Mutating a minibinder against Limosilactobacillus acylphosphatase

The target was acylphosphatase from Limosilactobacillus.

Target sequence: MVNVQLTITGHVQGVGFRWGTLKLAQELGITGFVRNQADGTVYVEAQGSDKVVAAFIRRLAAGPTPYAIVDRIRQTAAPLADYDDRFTVRP

Starting minibinder: MSYIIALKNTAKGETIYYAIKNEEQLEAAVKKYSSAIRKAIIEAYRKAKAAGLDDEEAVVIEIEEQ

Modelled complex:
């Protein structure tokens, strides 16, 4: 089990990115959350097995929706947390 | 088709992922890195493209740059 913080840079707001991220997280069994940031990036916390988290990041980098364009994703480690076995979209 | 390159920086404790679709995006991704890291990224991209790898696999490069 790992937890990661992701900062996603690109054309990622106003293109359904957060909802695509939610659907992907539910598909893979990832817990955590996604939110827009004021600087135009998207922030994600994602918790799951090493293998599943790696797959989640690759799918995000490739673009989880047709109109999203991901320039880069910065990943850093985070402590394990309790997300109530859910992945949510936060304001 | 995108090729995923992951730059794992152990000195910073971070990994940067790039989804590179073409030579223009490759050039943009490499321009801020040292000559050695730039070469490694270019080689990884060209190797992945020649091998027909898709975005289901990331090529991981470990770096120590600050």
């Amino acid at each position: 089990m790992v937890n990661v913080q992701l900062t996603i840079t690109g054309h990622v707001q106003g293109v359904g990115f957060r909802w695509g991220t939610l659907k992907l997280a539910q598909e893979l069994g990832i817990t955590g959350f996604v939110r827009n940031q004021a600087d135009g990036t998207v922030y994600v916390e994602a918790q799951g097995s090493d293998k599943v988290v790696a797959a989640f990041i690759r799918r995000l980098a490739a673009g989880p929706t047709p109109y999203a364009i991901v320039d880069r994703i910065r990943q850093t480690a985070a402590p394990l947390a309790d997300y109530d076995d859910r992945f949510t979209v936060r304001p | 088709m995108s090729y995923i390159i992951a730059l794992k920086n152990t000195a910073k404790g971070e990994t940067i992922y790039y989804a590179i679709k073409n030579e223009e995006q490759l050039e943009a991704a490499v321009k801020k890195y040292s000559s050695a890291i730039r070469k490694a990224i270019i080689e990884a991209y060209r190797k992945a493209k020649a091998a027909g790898l898709d975005d289901e696999e990331a090529v991981v490069i470990e770096i120590e740059e600050q």

Every structure here was predicted, and every effect rests on a computed score for the interface rather than on a measurement.

The first step made A29V, V30A and K32L in the binder's first helix, and predicted affinity rose over that of the starting design. None of these positions kept up a contact with the target before or after, so the contacts do not explain the gain. An effect on the binder's own packing is possible. All three mutations were kept, and this design became the current lead.

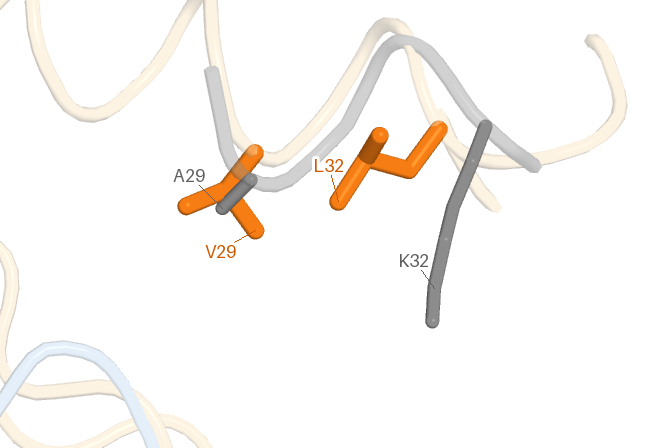
Binder mutations K32L and A29V, with old side chains gray and new ones orange; target residues, blue in the close-ups, are too distant to appear here. These views use one predicted model apiece and draw its polar contacts as dashes; a bond that most other predictions lack is treated as absent in the text.

Next came I4Y in the binder's first strand and E56R in a loop, a pair strongly disfavored by the calculation. I4 had rested against target A61, and the tyrosine did likewise while adding a hydrogen bond to that residue's backbone. Binder A19 also gained a backbone bond with target D71. However, the backbone of E56 had been hydrogen-bonded to target R58, whereas R56 only grazed it, and binder A58 lost its contact with R58 too. A positive charge may be unwelcome beside the target's R58 and R59, though the two mutations were not separated. Neither was kept.

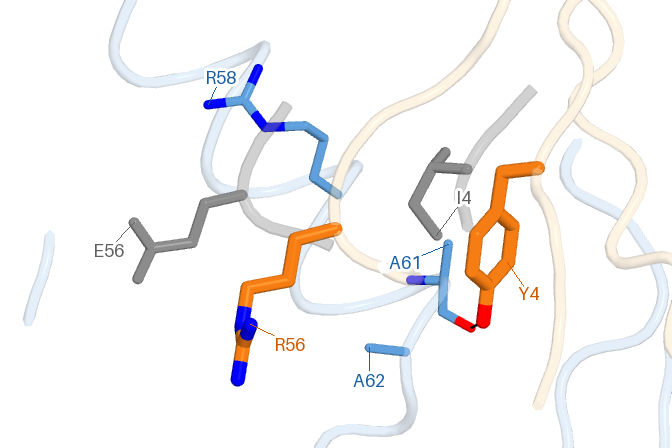
Binder mutations I4Y and E56R, with target R58, A61 and A62.

With E14I in the second strand and S35D in the second helix, the binder was predicted to bind worse than the current lead. E14 had lain against target R74, and the isoleucine kept that contact while also reaching target T76. Position 35 had no lasting contact in either form. Removing an acid next to an arginine may have cost something, but an indirect effect of S35D cannot be excluded. Both were dropped.

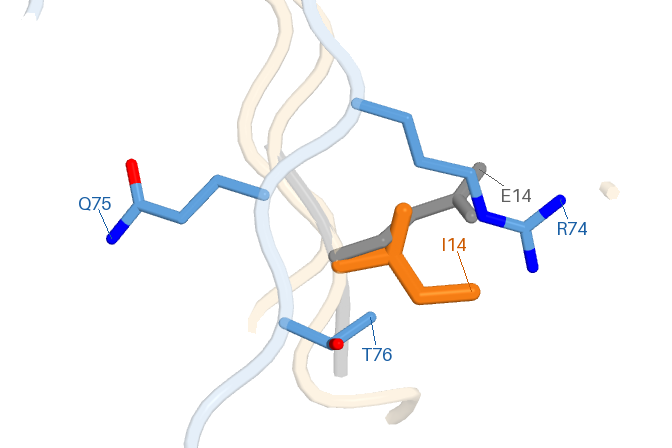
Binder mutation E14I, with target R74, Q75 and T76.

A19P, made alone in the second strand, was favored by the calculation. The alanine had only brushed target A61 and D71, while the proline ring settled against A61 and V70, where the target's helix lies beside its strand. Binder I4 picked up a contact with target R58, although binder T15 and A58 stopped packing against target Q75 and R58, respectively. Proline often disrupts a strand because it has no amide hydrogen to donate, but here its compact ring probably filled space that alanine left open. It joined the current lead.

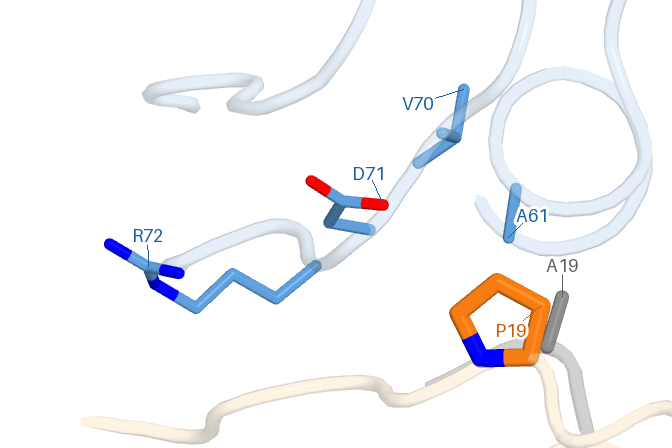
Binder mutation A19P, with target A61, V70, D71 and R72.

The loop mutations A11E and Q66N left predicted affinity about where it was. Neither position engaged the target consistently, before or after. Target R58 gained a contact with binder V60 and lost its hydrogen bond to the backbone of binder E56, with no evident net effect. The pair was not carried forward.

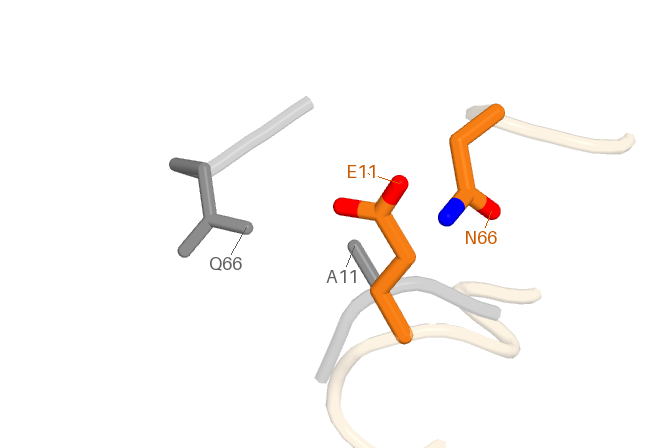
Binder mutations A11E and Q66N, with no target residue near enough to show.

E56D on its own was about level with the current lead by the score. The hydrogen bond to target R58 came from this residue's backbone, so it survived the shortening of the side chain, and the negative charge was preserved as well. Binder A58 regained its contact with R58. The current lead retained its glutamate.

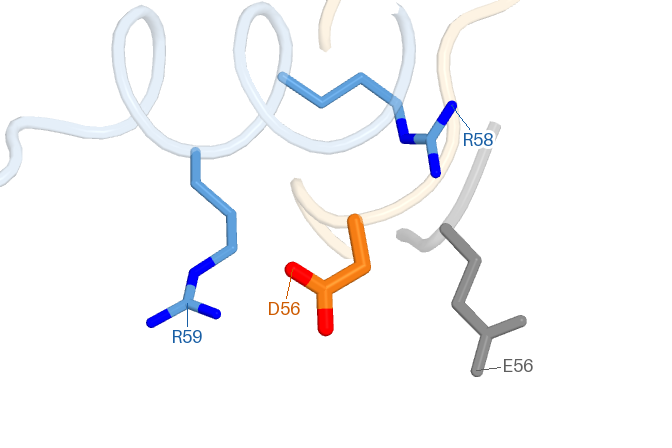
Binder mutation E56D, with target R58 and R59.

The following step combined I4W with Y17V, and predicted affinity fell sharply. The tryptophan kept the contacts of I4 with target R58 and A61 and extended to A62. Y17, in the binder's second strand, had lain against target I57, I73 and Q75 and hydrogen-bonded to Q75, while its backbone paired with that of I73. Valine preserved only the backbone pairing. It is probably too short to span the target's helix and strand as the aromatic ring did, though the bulky tryptophan may share the blame. The variant was discarded.

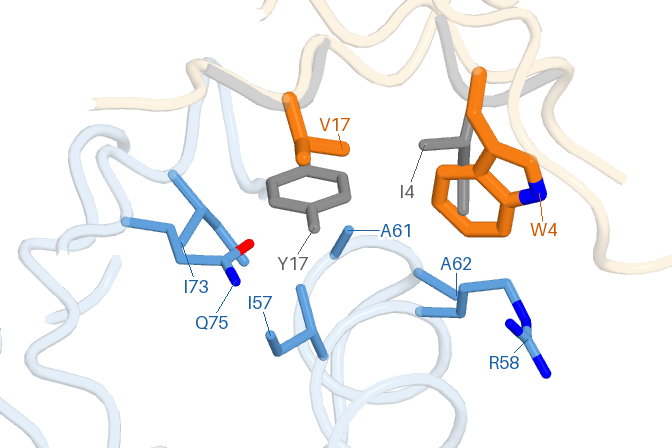
Binder mutations Y17V and I4W, with target I57, R58, A61, A62, I73 and Q75.

I16M, in the second strand, was neither favored nor disfavored by the calculation. Methionine lay against target R72 and R74 just as isoleucine had. Arginine has a long aliphatic stem beneath its charged tip, and either hydrophobic side chain seemed able to cover those stems. The current lead kept I16.

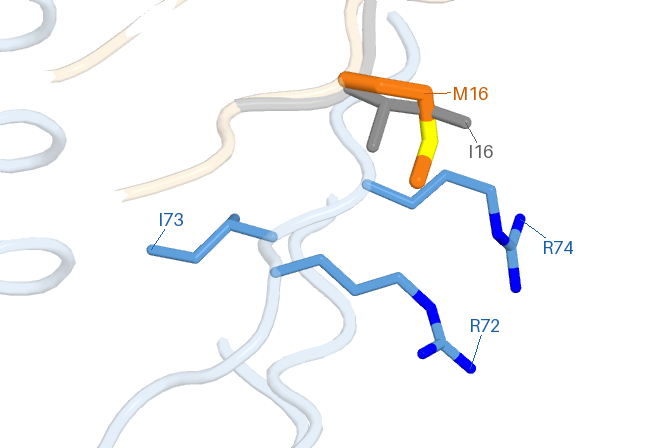
Binder mutation I16M, with target R72, I73 and R74.

A variant carrying I4W, I16H and Y17N was far inferior by the score and was set aside. The tryptophan now touched target I57 and R58 instead of R58 and A61, and the histidine stayed on target R72 and R74. Asparagine held the backbone pairing with target I73 and a hydrogen bond to Q75, and even added a bond to the I73 backbone, but all the packing of the tyrosine was gone. Binder E14 also moved from target R74 to T76, and binder E56 lost its bond to target R58. The result suggests, without isolating the point, that hydrogen bonds at position 17 cannot replace the ring.

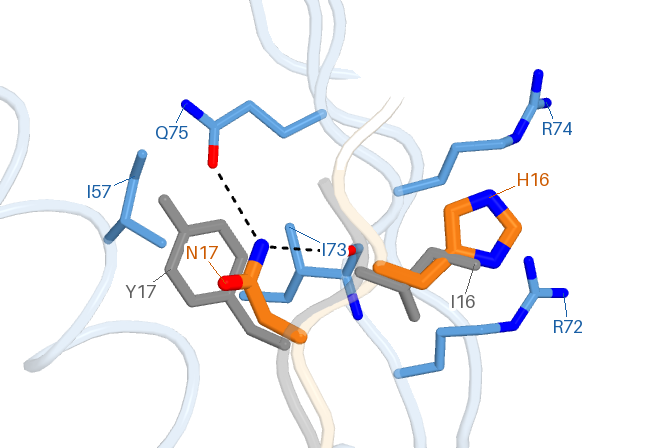
Binder mutations Y17N and I16H, with target I57, R72, I73, R74 and Q75.

Y17D was then made alone, and predicted affinity was much lower. Aspartate maintained the backbone pairing with target I73 but lost the packing against I57, I73 and Q75, along with the hydrogen bond to Q75. Here the loss could be assigned to position 17 itself. A short, charged side chain is presumably a poor partner for a patch built around two isoleucines. The tyrosine stayed.

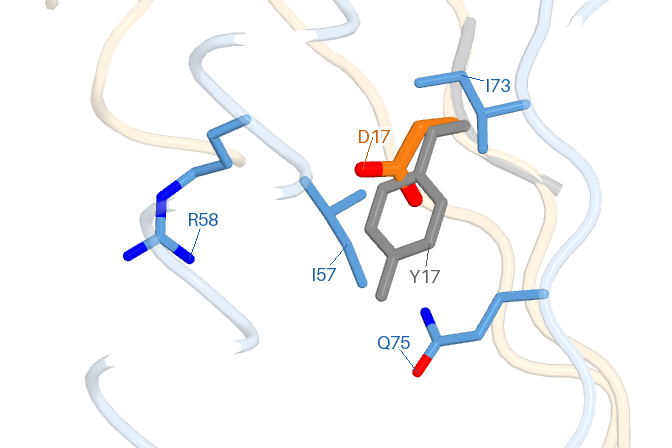
Binder mutation Y17D, with target I57, R58, I73 and Q75.

Three neighbors in the second strand changed together as I16M, Y17T and Y18E, giving a design predicted to bind much worse. M16 still met target R72 and R74, and E18 met R72 as Y18 had. Threonine at 17 retained just the backbone bond to target I73, and the binder shifted on the target. Since I16M alone had been neutral, the missing ring at 17 is a likely cause, with an unknown contribution from Y18E. None of the three was adopted.

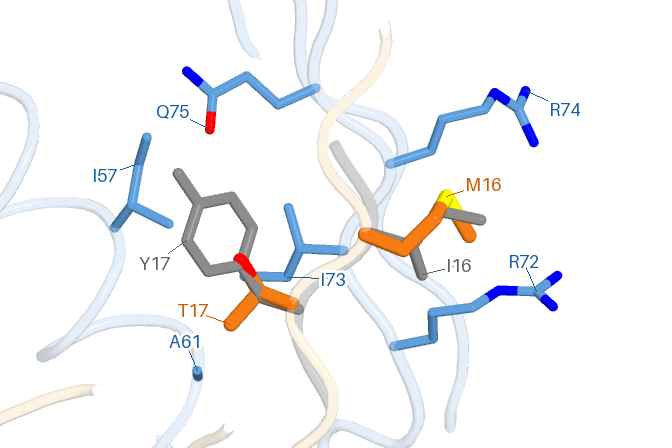
Binder mutations Y17T and I16M, with target I57, A61, R72, I73, R74 and Q75.

M1R at the binder's amino terminus and K31S in its first helix together raised predicted affinity. Neither site made a persistent contact with the target in either design. The differences appeared elsewhere: binder E56 now lay against target R59 and formed a salt bridge with it, and binder A58 returned to target R58. The contacts do not reveal how the mutations brought this about, or which one mattered. Both entered the current lead.

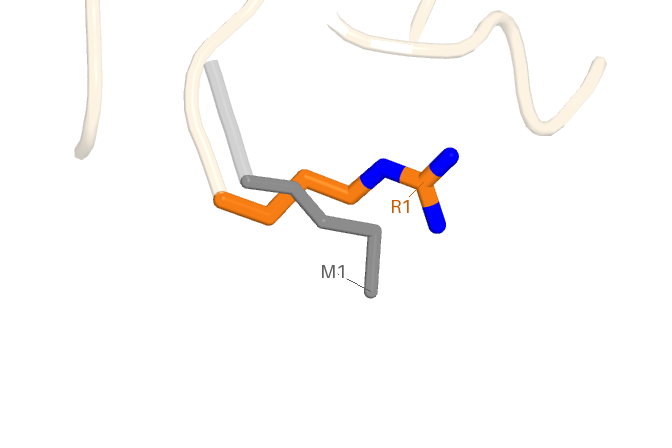
Binder mutation M1R, with no target residue close enough to draw.

The next step paired the loop mutations K21R and E56D, and the result was superior by the score. K21 had scarcely reached target I69, whereas the arginine hydrogen-bonded to the backbone of target V70, a good use of a guanidinium group with its several donors. D56 kept the backbone bond to target R58 and the contact with R59, but gave up the salt bridge. E56D had been neutral earlier, which points toward K21R as the source of the gain, although that comparison was made in a different background. This design became the current lead.

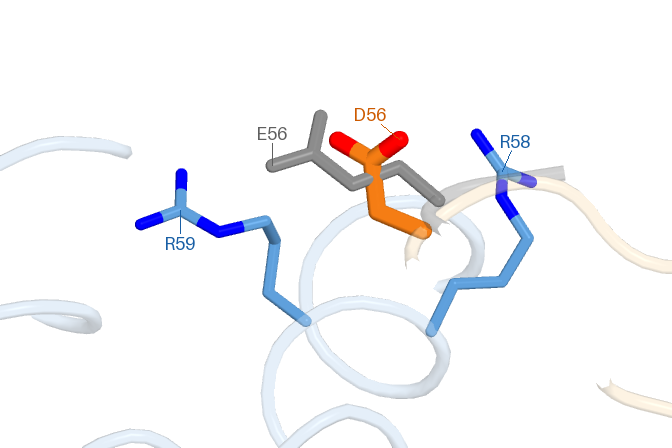
Binder mutation E56D, with target R58 and R59.

When E14D and R21I were introduced, predicted affinity fell. The aspartate stayed against target R74 and even formed a salt bridge with it. Isoleucine, whose side chain cannot donate a hydrogen bond, lost the link to target V70 and found no stable replacement. Binder T15, P19 and D55 also lost their packing against target Q75, D71 and A62, respectively. The new salt bridge apparently did not make up for these losses, and the current lead stood.

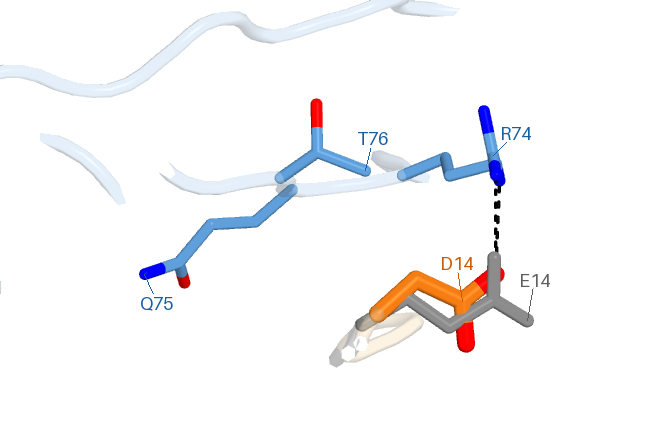
Binder mutation E14D, with target R74, Q75 and T76.

Y17D was tried alone on this newer background and was strongly disfavored by the calculation. With the tyrosine that had covered target I57, I73 and Q75 removed, the binder could not be placed reliably on the target, so no contacts can be described for the aspartate. The gains made elsewhere evidently had not made Y17 dispensable, and it was retained.

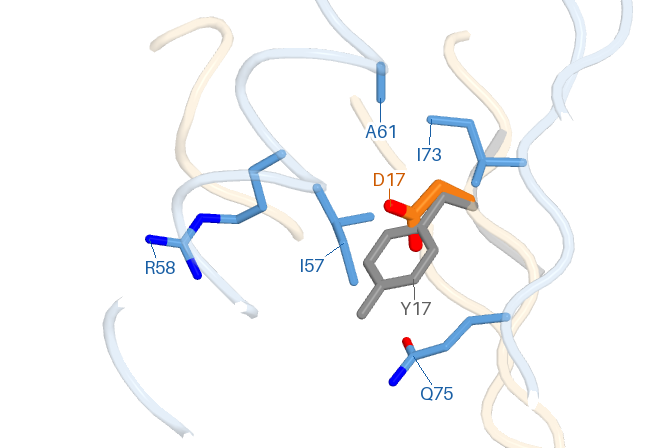
Binder mutation Y17D, with the variant superimposed on the earlier design's pose, beside target I57, R58, A61, I73 and Q75.

The combination of G13E, P19R and D56F was predicted to bind far worse. Position 13 remained at the fringe of target Q75, T76 and A77. P19 had nestled against target A61, V70 and D71; the arginine instead leaned on A62, hydrogen-bonded to the backbones of A61 and A62, and paired its own backbone with D71. F56 kept the contacts of D56 and added target A62, and binder R21 gained a salt bridge with target D71. Meanwhile binder I4 came away from target R58 and A61, and binder A58 from R58. The larger side chains may have disturbed the fit along the target's helix, but no single mutation can be blamed. All were dropped.

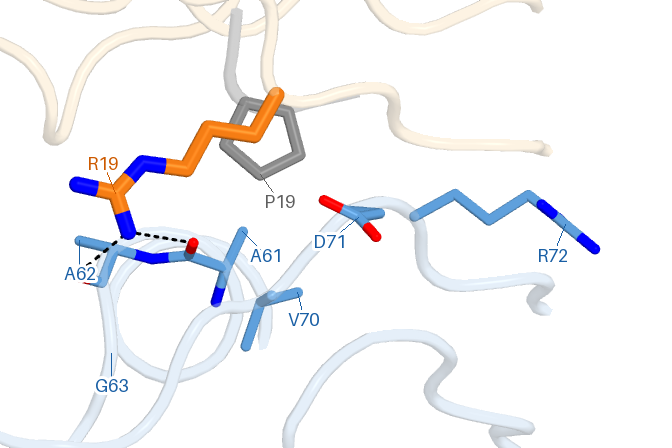
Binder mutation P19R, with target A61, A62, G63, V70, D71 and R72.

I16F together with the loop mutation D55M gave a much lower predicted affinity. Phenylalanine occupied the same place on target R72 and R74 as isoleucine. D55 had sat against target A62, but methionine made no sustained contact, and binder P19 lost touch with target D71. The aspartate may help shape its loop, or the rigid ring at 16 may fit less well than its contacts imply. The current lead was unchanged.

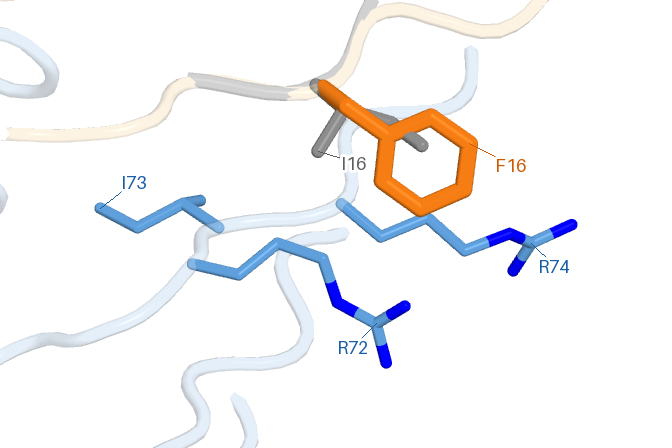
Binder mutation I16F, with target R72, I73 and R74.

A design with R21V and D55Y was greatly inferior by the score and was not kept. Valine lost the hydrogen bond from R21 to the backbone of target V70, and tyrosine lost the contact of D55 with target A62. Both positions had now lost their contacts with two different, less polar replacements. That is consistent with a preference for arginine and aspartate there, though neither position was ever changed alone.

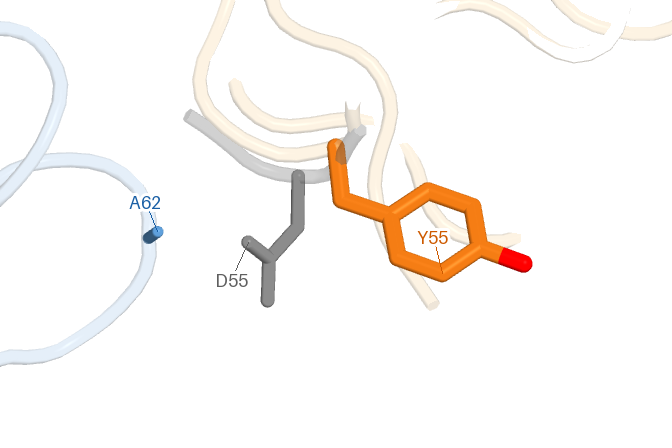
Binder mutation D55Y, with target A62.

The best design overall was the lead produced by the K21R and E56D step, carrying M1R, A19P, K21R, A29V, V30A, K31S, K32L and E56D. It was predicted to bind far better than the starting design, and its interface was modelled with confidence.

Final sequence: RSYIIALKNTAKGETIYYPIRNEEQLEAVASLYSSAIRKAIIEAYRKAKAAGLDDDEAVVIEIEEQ

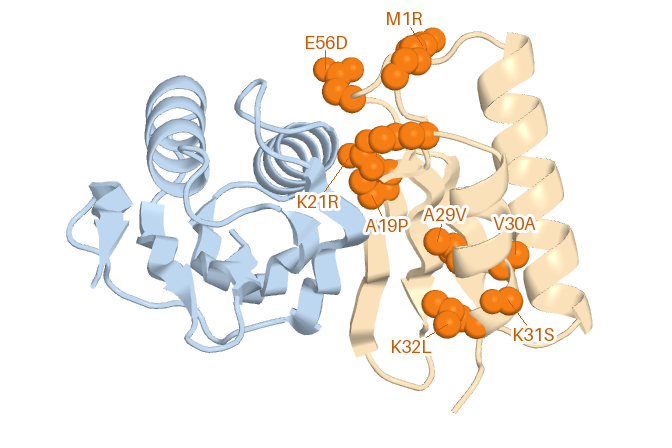
The whole final complex, with the target pale blue, the binder pale orange and the side chains that differ from the start as orange spheres.

For this target, the predictions favor a binder strand paired with the target's strand, through backbone bonds from binder T15 to target Q75 and from binder Y17 to target I73. The clearest side-chain preference is tyrosine at 17, covering target I57, I73 and Q75. Proline is favored at 19, against target A61 and V70. Isoleucine or methionine suits position 16 over target R72 and R74, flanked by binder E14 and Y18. With less certainty, because these positions mostly changed in combination, the predictions favor isoleucine at 4 against the target's helix, arginine at 21 reaching the backbone of target V70, aspartate at 55 beside target A62, and either acid at 56 near target R58 and R59.

Above all, the predictions argue against a small or short polar residue at 17, even when the backbone pairing survives. They also disfavored combinations that put large aromatics at 4 or 16, arginine at 19, hydrophobic residues at 14, 21 or 55, or arginine or phenylalanine at 56. Extra hydrogen bonds and salt bridges did not raise predicted affinity in the variants that gave up established packing to make them.